# Nanobody Mutations Against a Bacterial Dihydrofolate Reductase

The target is dihydrofolate reductase from Lactobacillus taiwanensis, an enzyme that uses NADPH to reduce dihydrofolate to tetrahydrofolate. Its sequence, possibly one domain of the protein, is:

Target: MLRFIWAEDEASYIGYQGRLPWHLPADMKHFKELTSDHVIVMGRKTFESFPGLLPKREHVILSTSPILQREYQDNPRVKIFSQIEQLRNWLGNHSNEIIDIIGGARLFEEFKNDVDVLQKTKIHHLFVGDTKMSDINYDDFKLFNIEKHSADNKNEFDYDFLEYKRIKK

The site combines helix and loop residues. Much of it is greasy or aromatic: Tyr16, Trp22, Phe31, Phe50, Leu54, Phe127 and Phe157. Among these sit polar and charged residues, notably Arg19, His23 and Glu156.

The binder is a nanobody, a single antibody domain that usually grips its target through three loops, CDR1 to CDR3. It begins as:

Starting nanobody: QVQLVESGGGLVQPGGSLRLSCAASGFTFSNYIMNWYRQVPGQGLEWVTSIYIPGSTRYADSVKGRFTVSRDNPKSTVSLQMNSLKPEDTGVYYCMAAGGYVYSFEHWGQGTQVTVSS

Predicted structure:
Amino acid sequence: MLRFIWAEDEASYIGYQGRLPWHLPADMKHFKELTSDHVIVMGRKTFESFPGLLPKREHVILSTSPILQREYQDNPRVKIFSQIEQLRNWLGNHSNEIIDIIGGARLFEEFKNDVDVLQKTKIHHLFVGDTKMSDINYDDFKLFNIEKHSADNKNEFDYDFLEYKRIKK
Amino acid sequence: QVQLVESGGGLVQPGGSLRLSCAASGFTFSNYIMNWYRQVPGQGLEWVTSIYIPGSTRYADSVKGRFTVSRDNPKSTVSLQMNSLKPEDTGVYYCMAAGGYVYSFEHWGQGTQVTVSS
Repeated sequence: MLRFIWAEDEASYIGYQGRLPWHLPADMKHFKELTSDHVIVMGRKTFESFPGLLPKREHVILSTSPILQREYQDNPRVKIFSQIEQLRNWLGNHSNEIIDIIGGARLFEEFKNDVDVLQKTKIHHLFVGDTKMSDINYDDFKLFNIEKHSADNKNEFDYDFLEYKRIKK
Repeated sequence: QVQLVESGGGLVQPGGSLRLSCAASGFTFSNYIMNWYRQVPGQGLEWVTSIYIPGSTRYADSVKGRFTVSRDNPKSTVSLQMNSLKPEDTGVYYCMAAGGYVYSFEHWGQGTQVTVSS
């Protein structure tokens, strides 16, 4: 089962200069709860933004970096593919697992027609951004769940957690 | 290796001013949202202000118009100018750096005491 996990603002921005435009602790907790014990799939820039490997997750990275390949070649929690077709074949052979694509924008664009579940956080504010979420055809999905949350002392903005499931044909 | 060190706290009378500073090291400062939180006795930890990567700022309603946050990326410092201080501003003030893409990581300072008392 292939899932997209992301947060976006009112204009569907997902990033600014390679970073999140916001700080929202509830979304950090939600991300951890959704992705723990699962495979997370990401681009090189997303991986390099981590201070280290995330606990309880297998990391699958799309990267042509030979330095990154060499650094992690013996690490069982890290798998690196240099070509998109290698990643597609690997995903096809692991279709019985929960696999979370967490970005960036290129990976979302590449797999938007293959994804089964959308886990979207909608943040009710307009930030300064330079990277938008891929244009997903929501006609192919049904809204399964929505959790609405108000701002509080730790979370500066109102936000919703939305789950969409692809309509099988 | 990541360090955030707050300074500039102290005892001040109501209506007075203080300037807090936070010196950062061990990370690329300009890539982080910088934040001030305070621990008020009996009320838990509360958000005070944020300064975002493009330089925009936000403030809690309780401090808006009285506090000003700024950052100096070349010097890896964030500052909080606190004017028209009130007894309810008393607390331990923490600097926090938030960074990442998709998943945000927090780095916290050890805090500096601000006491507003006559």

Residues are numbered sequentially along each chain, not by an antibody scheme. All mutations are in the nanobody, and "the parent" is the best design so far. Structures and outcomes alike are computed, not measured, so every effect on binding is a prediction read from models.

## 1. A charge and a ring in CDR2

Problem: In the parent, Ile53 packs against the target's Tyr16 and Arg19, and neighbouring Pro54 against Tyr16 and Val128. What happens with p.Ile53Arg + p.Pro54Tyr?

Solution: The mutant is predicted to bind much more weakly, so the parent is kept. The model gives no reliable pose, hence no new contacts to read. One likely problem is charge: Arg53 brings a second positive group close to the target's Arg19.

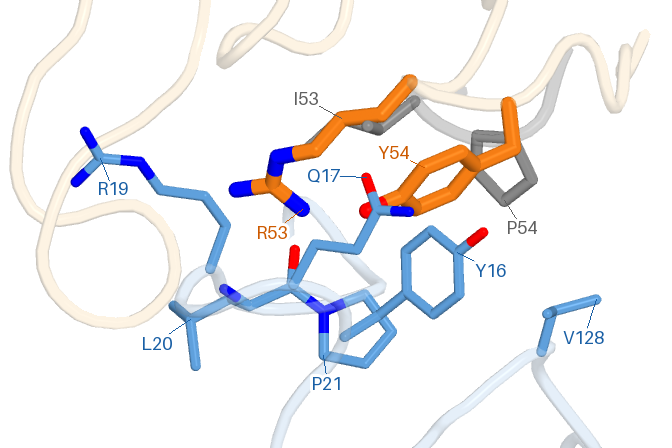
Close-up of p.Ile53Arg + p.Pro54Tyr laid onto the earlier design's pose, with old side chains gray, new ones orange and target residues, including Tyr16, Arg19 and Val128, blue. These views use one predicted model apiece and draw its polar contacts as dashes; only those that persist from model to model count as bonds in the text.

## 2. A larger aromatic at the CDR3 tip

Problem: Tyr101 of the nanobody lies against Gly18 and Thr46 of the target. Can a bigger ring take its place, as in p.Tyr101Trp?

Solution: Binding is predicted to be weaker, and the parent stands. The mutant's contacts can't be placed with confidence. Tryptophan is bulkier than tyrosine, so crowding is a plausible cause, though the model doesn't show it.

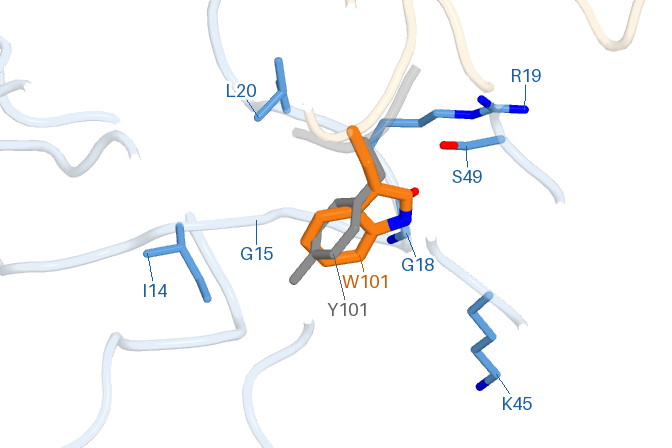
Close-up of p.Tyr101Trp, with target residues including Gly18, Arg19 and Ser49.

## 3. Three mutations across CDR2 and CDR3

Problem: Ser50 just reaches the target's Glu156, Tyr101 packs on Gly18 and Thr46, and Ser104 hydrogen-bonds to His23 while resting on Met28. How does p.Ser50Asp + p.Tyr101Phe + p.Ser104Arg fare?

Solution: This mutant is predicted to bind much more weakly than the parent, which is retained. No dependable pose emerges, and the three effects can't be separated. Asp50 probably contributes, since it sets a negative charge near the negative Glu156.

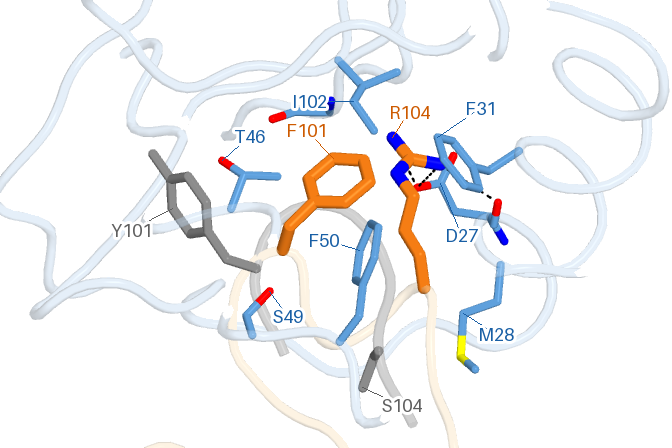
Close-up of p.Tyr101Phe and p.Ser104Arg, with target residues including Met28, Phe31 and Thr46.

## 4. A side chain where there was none

Problem: Gly100, in CDR3, pairs with the target's Leu20 through a hydrogen bond between the two backbones. Does the position accept p.Gly100Val?

Solution: A much weaker binder is predicted, and the parent remains. The new arrangement is too uncertain to describe. Valine adds bulk where glycine has no side chain, which may keep the backbones from coming together.

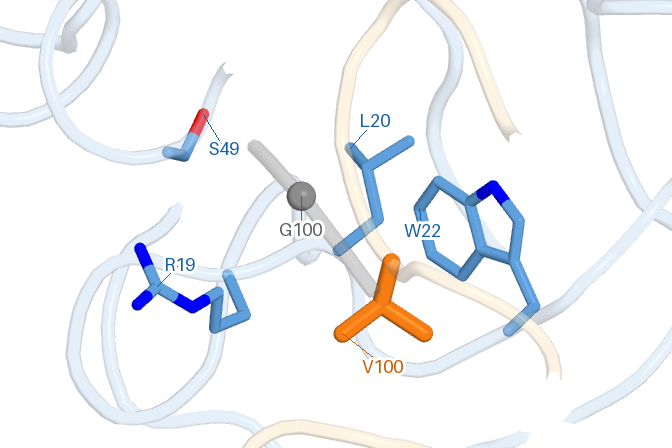
Close-up of p.Gly100Val, with target residues Arg19, Leu20, Trp22 and Ser49.

## 5. One ring gained, one ring lost

Problem: Ile33 in CDR1 packs on the target's Trp22, and Tyr103 in CDR3 on Met28 and Phe31. What does p.Ile33Phe + p.Tyr103Asn do?

Solution: Compared with the parent, which is kept, the mutant is predicted to bind much more weakly. Its contacts can't be read reliably. Asn103 is a likely liability, as a small polar group replaces an aromatic ring beside greasy target residues, but Phe33 may share the blame.

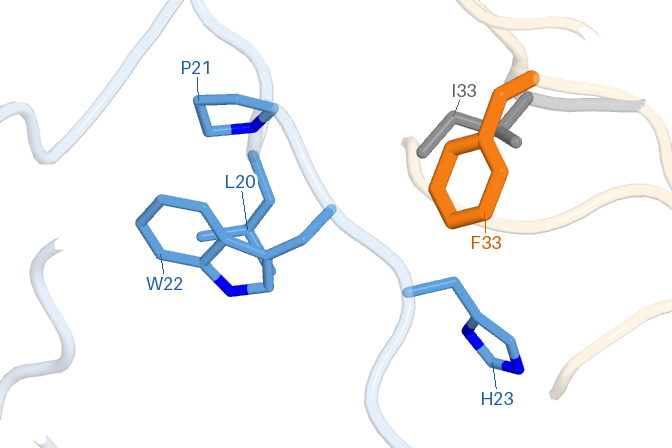
Close-up of p.Ile33Phe laid onto the earlier design's pose, with target residues Leu20, Pro21, Trp22 and His23.

## 6. Charge against polarity at position 58

Problem: Arg58, in CDR2, forms a salt bridge with the target's Glu156 and also packs on Phe157. Can an uncharged residue serve here, as in p.Arg58Asn?

Solution: The mutant is predicted to bind more tightly and becomes the new parent. Asn58 hydrogen-bonds to Glu156, so a polar link survives without the salt bridge. The listed contacts don't explain the gain, since they are fewer than before.

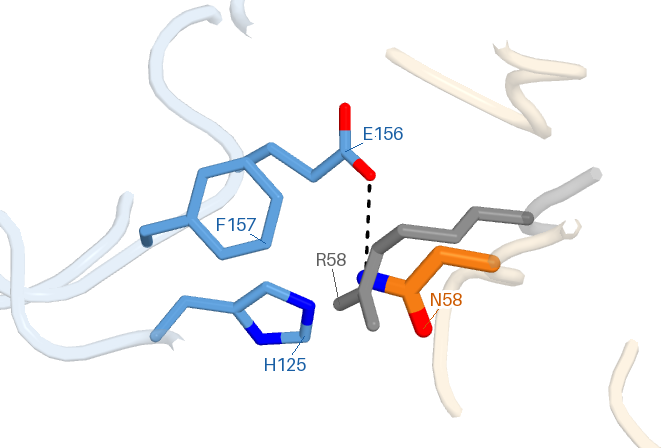
Close-up of p.Arg58Asn, with target residues His125, Glu156 and Phe157.

## 7. Trimming Pro54

Problem: In the Asn58 parent, Pro54 still packs on the target's Tyr16 and Val128. Is the smaller side chain of p.Pro54Ala enough?

Solution: Weaker binding is predicted, and the parent is unchanged. Ala54 touches the same two residues, so the contacts don't account for the drop. Alanine's smaller greasy surface may be part of it.

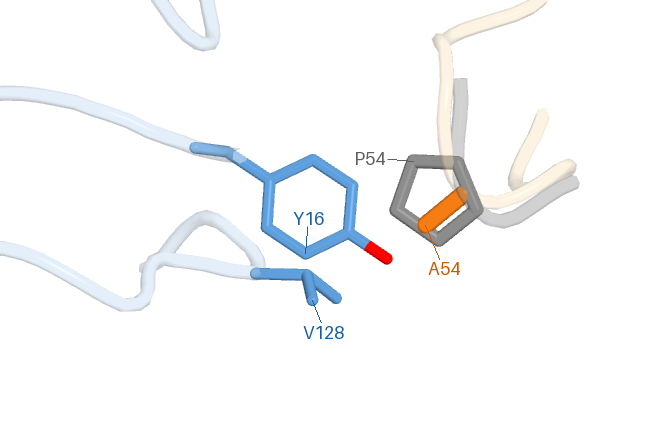
Close-up of p.Pro54Ala, with target residues Tyr16 and Val128.

## 8. Changes to three contact residues

Problem: Ile53 packs on the target's Tyr16 and Arg19, Val102 on its Phe31 and Ile102, and Ser104 bonds to His23 and leans on Met28. What follows from p.Ile53Phe + p.Val102Pro + p.Ser104Glu?

Solution: The parent holds, because this mutant is predicted to bind much more weakly. Without a trustworthy pose, the fault can't be assigned. One candidate is Glu104, which puts a full negative charge where a small neutral serine had been.

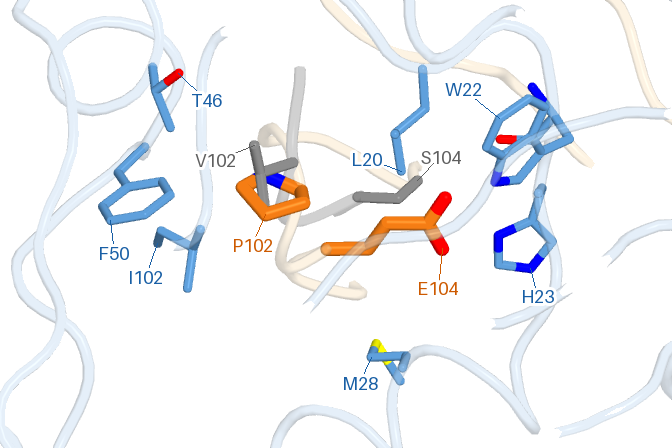
Close-up of p.Ser104Glu and p.Val102Pro, with target residues including His23, Met28 and Ile102.

## 9. A lysine in CDR1 and a hydroxyl in CDR3

Problem: Asn35 makes no steady contact with the target, while Phe105 packs on Pro51. What does p.Asn35Lys + p.Phe105Tyr change?

Solution: The mutant is predicted to bind much more tightly, and it becomes the parent. Lys35 now forms a salt bridge with the target's Glu156, packs on His23, and hydrogen-bonds to both its side chain and its backbone. Tyr105 keeps the Pro51 contact. The new opposite-charge pairing probably matters most, but the two mutations aren't tested apart. Ser104 loses its bond to His23.

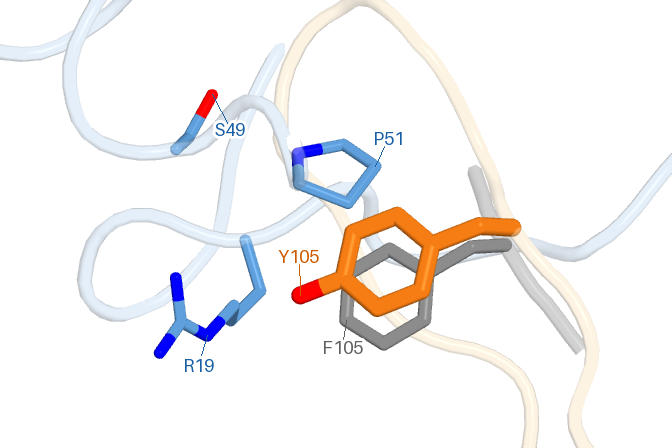
Close-up of p.Phe105Tyr, with target residues Arg19, Ser49 and Pro51.

## 10. More grease in CDR2

Problem: Pro54 packs on the target's Tyr16 and Val128, Asn58 lightly meets Glu156 and Phe157, and Tyr103 packs on Phe31, Phe50 and Leu54. Does p.Pro54Leu + p.Asn58Leu + p.Tyr103Phe suit the site?

Solution: Much weaker binding is predicted, leaving the parent in place. Leu54 keeps both old contacts, Leu58 packs on Glu156 and Phe157, and Phe103 shifts to Met28, Lys32 and Leu54. Elsewhere, Lys35 loses its bond to the His23 backbone, and Trp47 its backbone pairing with Asn153. Leucine is a poor chemical match for the charged Glu156, a possible factor among three changes.

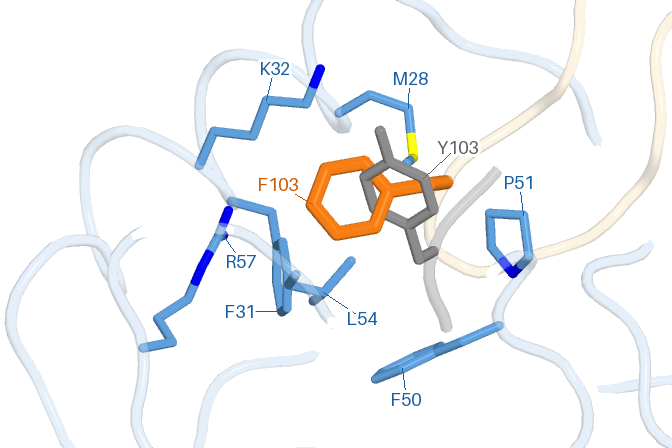
Close-up of p.Tyr103Phe, with target residues including Phe31, Lys32, Phe50 and Leu54.

## 11. Phenylalanine and proline

Problem: Pro54 sits against the target's Tyr16 and Val128, and the binder's Val102 against Phe31, Thr46 and Ile102. What is the effect of p.Pro54Phe + p.Val102Pro?

Solution: The mutant is predicted to bind much more weakly, so the parent carries on. Phe54 holds both contacts, and Pro102 trades Thr46 for Phe50. Meanwhile the neighbouring Ile53 loses Tyr16, perhaps because the bulky Phe54 crowds it.

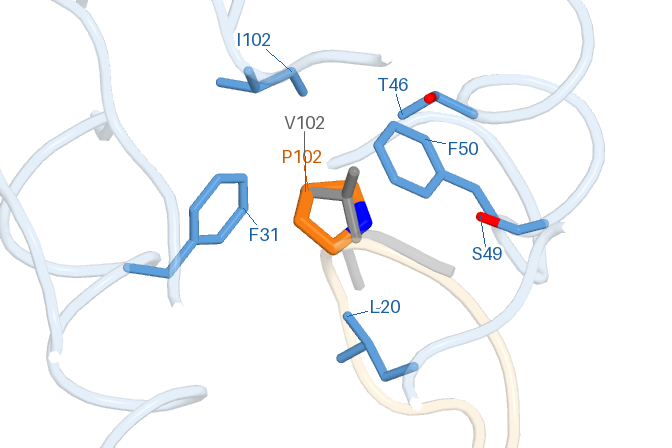
Close-up of p.Val102Pro, with target residues including Phe31, Thr46, Phe50 and Ile102.

## 12. Pro54 on a different background

Problem: The parent now carries Lys35 and Tyr105, with Pro54 still on the target's Tyr16 and Val128. Does this background change the effect of p.Pro54Ala?

Solution: It doesn't change the direction: weaker binding is predicted, and the parent is kept. Ala54 again reaches Tyr16 and Val128. Met96 loses its contact with His23, but nothing at position 54 itself clearly explains the result.

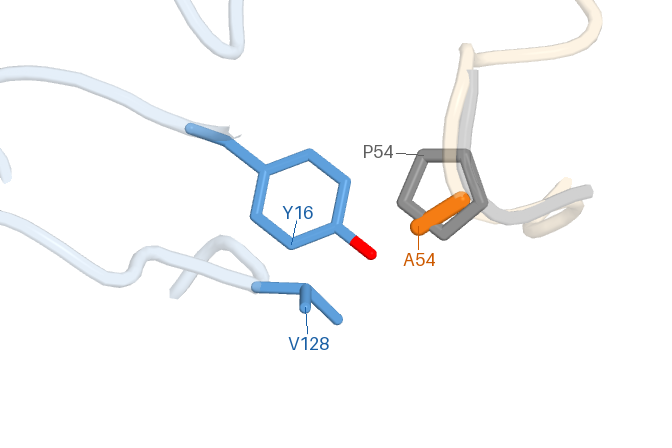
Close-up of p.Pro54Ala on the newer parent, with target residues Tyr16 and Val128.

## 13. Asparagines in CDR1, alanine in CDR3

Problem: Ile33 packs on the target's Trp22, Lys35 engages His23 and Glu156, and Tyr101 packs on Gly18, Arg19 and Thr46. How does p.Ile33Asn + p.Lys35Asn + p.Tyr101Ala compare?

Solution: It is predicted to bind much more weakly, and the parent stays. Asn33 does gain hydrogen bonds to the backbone of Leu20 and Trp22, and Ala101 moves to Ser49. Asn35, however, has no steady contact. Losing the lysine's charge pairing with Glu156 is the likeliest cost, though three changes arrive together.

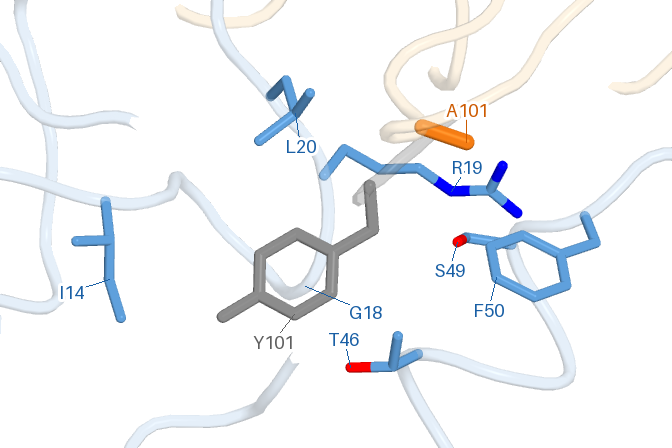
Close-up of p.Tyr101Ala, with target residues including Gly18, Arg19, Thr46 and Ser49.

## 14. Three small residues

Problem: Pro54 packs on the target's Tyr16 and Val128, Ser56 has no steady contact, and Tyr101 packs on Gly18, Arg19 and Thr46. What results from p.Pro54Ala + p.Ser56Asn + p.Tyr101Ser?

Solution: The mutant is predicted to bind more tightly and is the new parent. Ala54 retains its contacts, Asn56 reaches Val128, and Ser101 settles on Ser49 and Phe50. Tyr52 also gains Trp22, and Ile33 gains His23. As p.Pro54Ala alone weakens earlier parents, the benefit more likely comes from the other two mutations or from the combination.

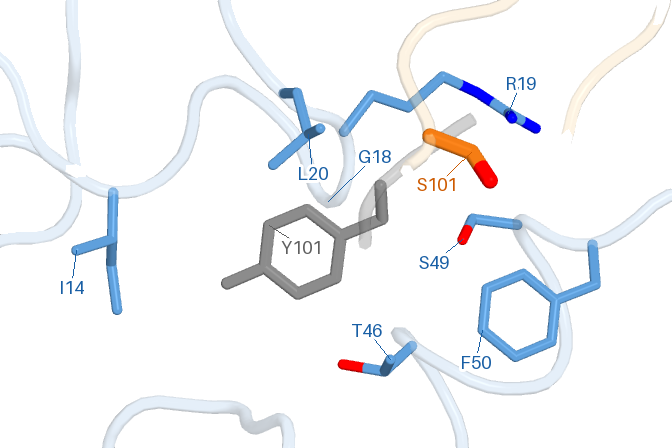
Close-up of p.Tyr101Ser, with target residues including Gly18, Thr46, Ser49 and Phe50.

## 15. Reshaping three loops

Problem: Asn31 packs on the target's Arg19, Ala54 on Tyr16 and Val128, and Tyr103 on Phe50, Pro51, Leu54 and Pro55. Is p.Asn31Tyr + p.Ala54Val + p.Tyr103Ile an option?

Solution: Binding is predicted to be weaker than the parent's, which is retained. Tyr31 and Val54 keep the old contacts, but Ile103 touches only Phe31. Swapping an aromatic ring for a smaller side chain probably gives up useful surface, though the mutations aren't separated.

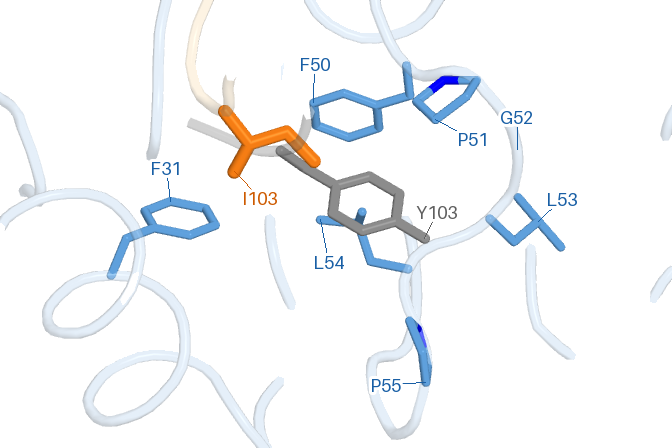
Close-up of p.Tyr103Ile, with target residues including Phe31, Phe50, Pro51 and Leu54.

## 16. Two modest swaps

Problem: Asn31 packs on the target's Arg19, and Ser50 hydrogen-bonds to Glu156. What does p.Asn31Val + p.Ser50Thr alter?

Solution: Very little: the mutant is predicted to bind about as tightly as the parent, which is kept. Val31 still packs on Arg19. Thr50 keeps the hydrogen bond and also packs on Glu156, as expected from a similar side chain that retains its hydroxyl.

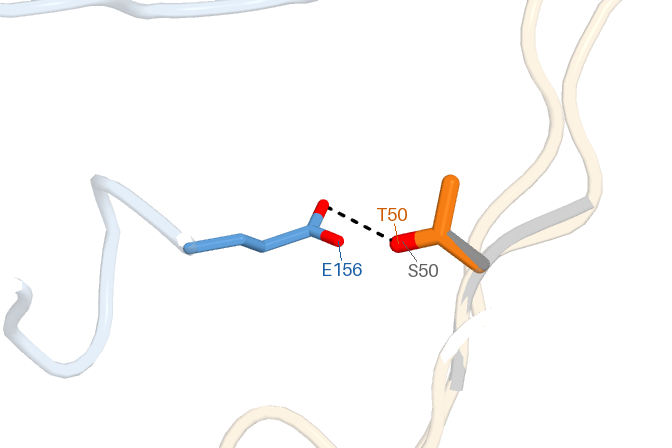
Close-up of p.Ser50Thr, with target residue Glu156.

## 17. Two tyrosines

Problem: Tyr52 packs on the target's Trp22, Phe127 and Phe157 and hydrogen-bonds to Glu156. Tyr103 packs on Phe50, Pro51, Leu54 and Pro55. What happens with p.Tyr52Ser + p.Tyr103Phe?

Solution: The mutant is predicted to bind more weakly, so the parent remains. Ser52 only grazes Pro21, while Phe103 keeps all its partners but Pro55. Loss of the large ring at position 52 is the likelier cause, though not an isolated one.

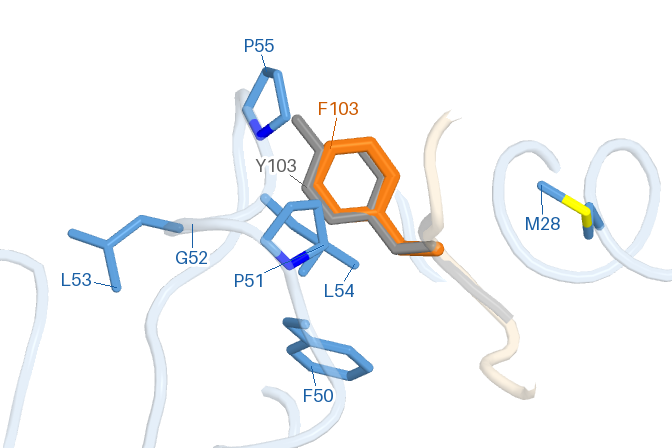
Close-up of p.Tyr103Phe, with target residues including Phe50, Pro51, Leu54 and Pro55.

## 18. The hydroxyl at position 101

Problem: Ser101 packs on the target's Ser49 and Phe50. Does p.Ser101Ala, which removes only the hydroxyl, matter?

Solution: The mutant is predicted to bind about as tightly, and the parent is unchanged. Ala101 rests on the same two residues, which suggests that the hydroxyl contributes little here.

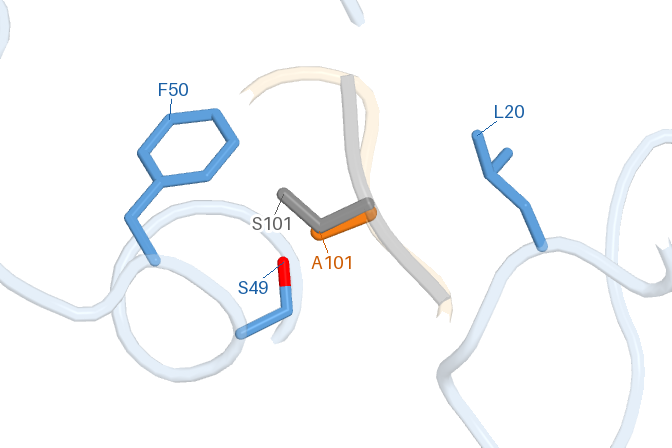
Close-up of p.Ser101Ala, with target residues Leu20, Ser49 and Phe50.

## The best design and its lessons

The best design is the mutant from section 14. It differs from the start by Lys35, Ala54, Asn56, Asn58, Ser101 and Tyr105, and is predicted to bind much more tightly.

Final nanobody: QVQLVESGGGLVQPGGSLRLSCAASGFTFSNYIMKWYRQVPGQGLEWVTSIYIAGNTNYADSVKGRFTVSRDNPKSTVSLQMNSLKPEDTGVYYCMAAGGSVYSYEHWGQGTQVTVSS

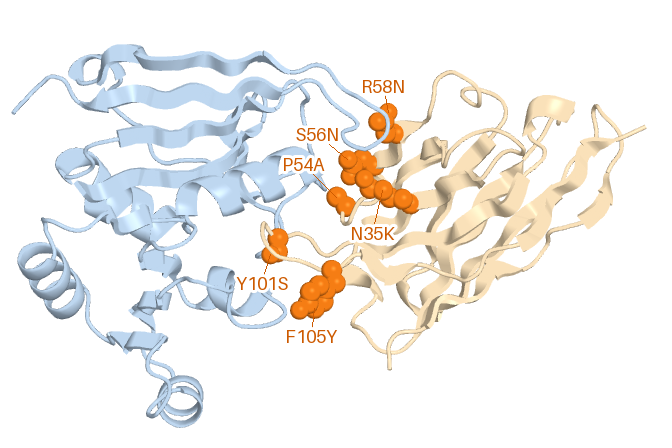
The whole final complex, with the target pale blue, the binder pale orange and the side chains that differ from the start shown as orange spheres.

What does this target want from a binder? The predictions favor polar or positive groups around Glu156: a lysine at 35, a small hydroxyl residue at 50 and asparagine at 58. A negative charge at 50 or leucine at 58 appears only in weaker mutants, always with other changes.

They also favor broad greasy and aromatic contact. Tyr52 covers Trp22, Phe127 and Phe157, and Tyr103 covers the Phe50 to Pro55 stretch. Every replacement tried at either position comes in a weaker combination. Ile33, Ile53 and Val102 are likewise best left alone on this evidence, which is again from combinations.

Gly100 should stay glycine, the clearest warning against added bulk. At 101, tryptophan alone weakens binding, while serine and alanine perform alike in the final design. Position 54 is less settled: alanine works in the final combination but not alone in earlier parents, and larger side chains appear only in weaker mutants. Restoring proline in the final design is untested.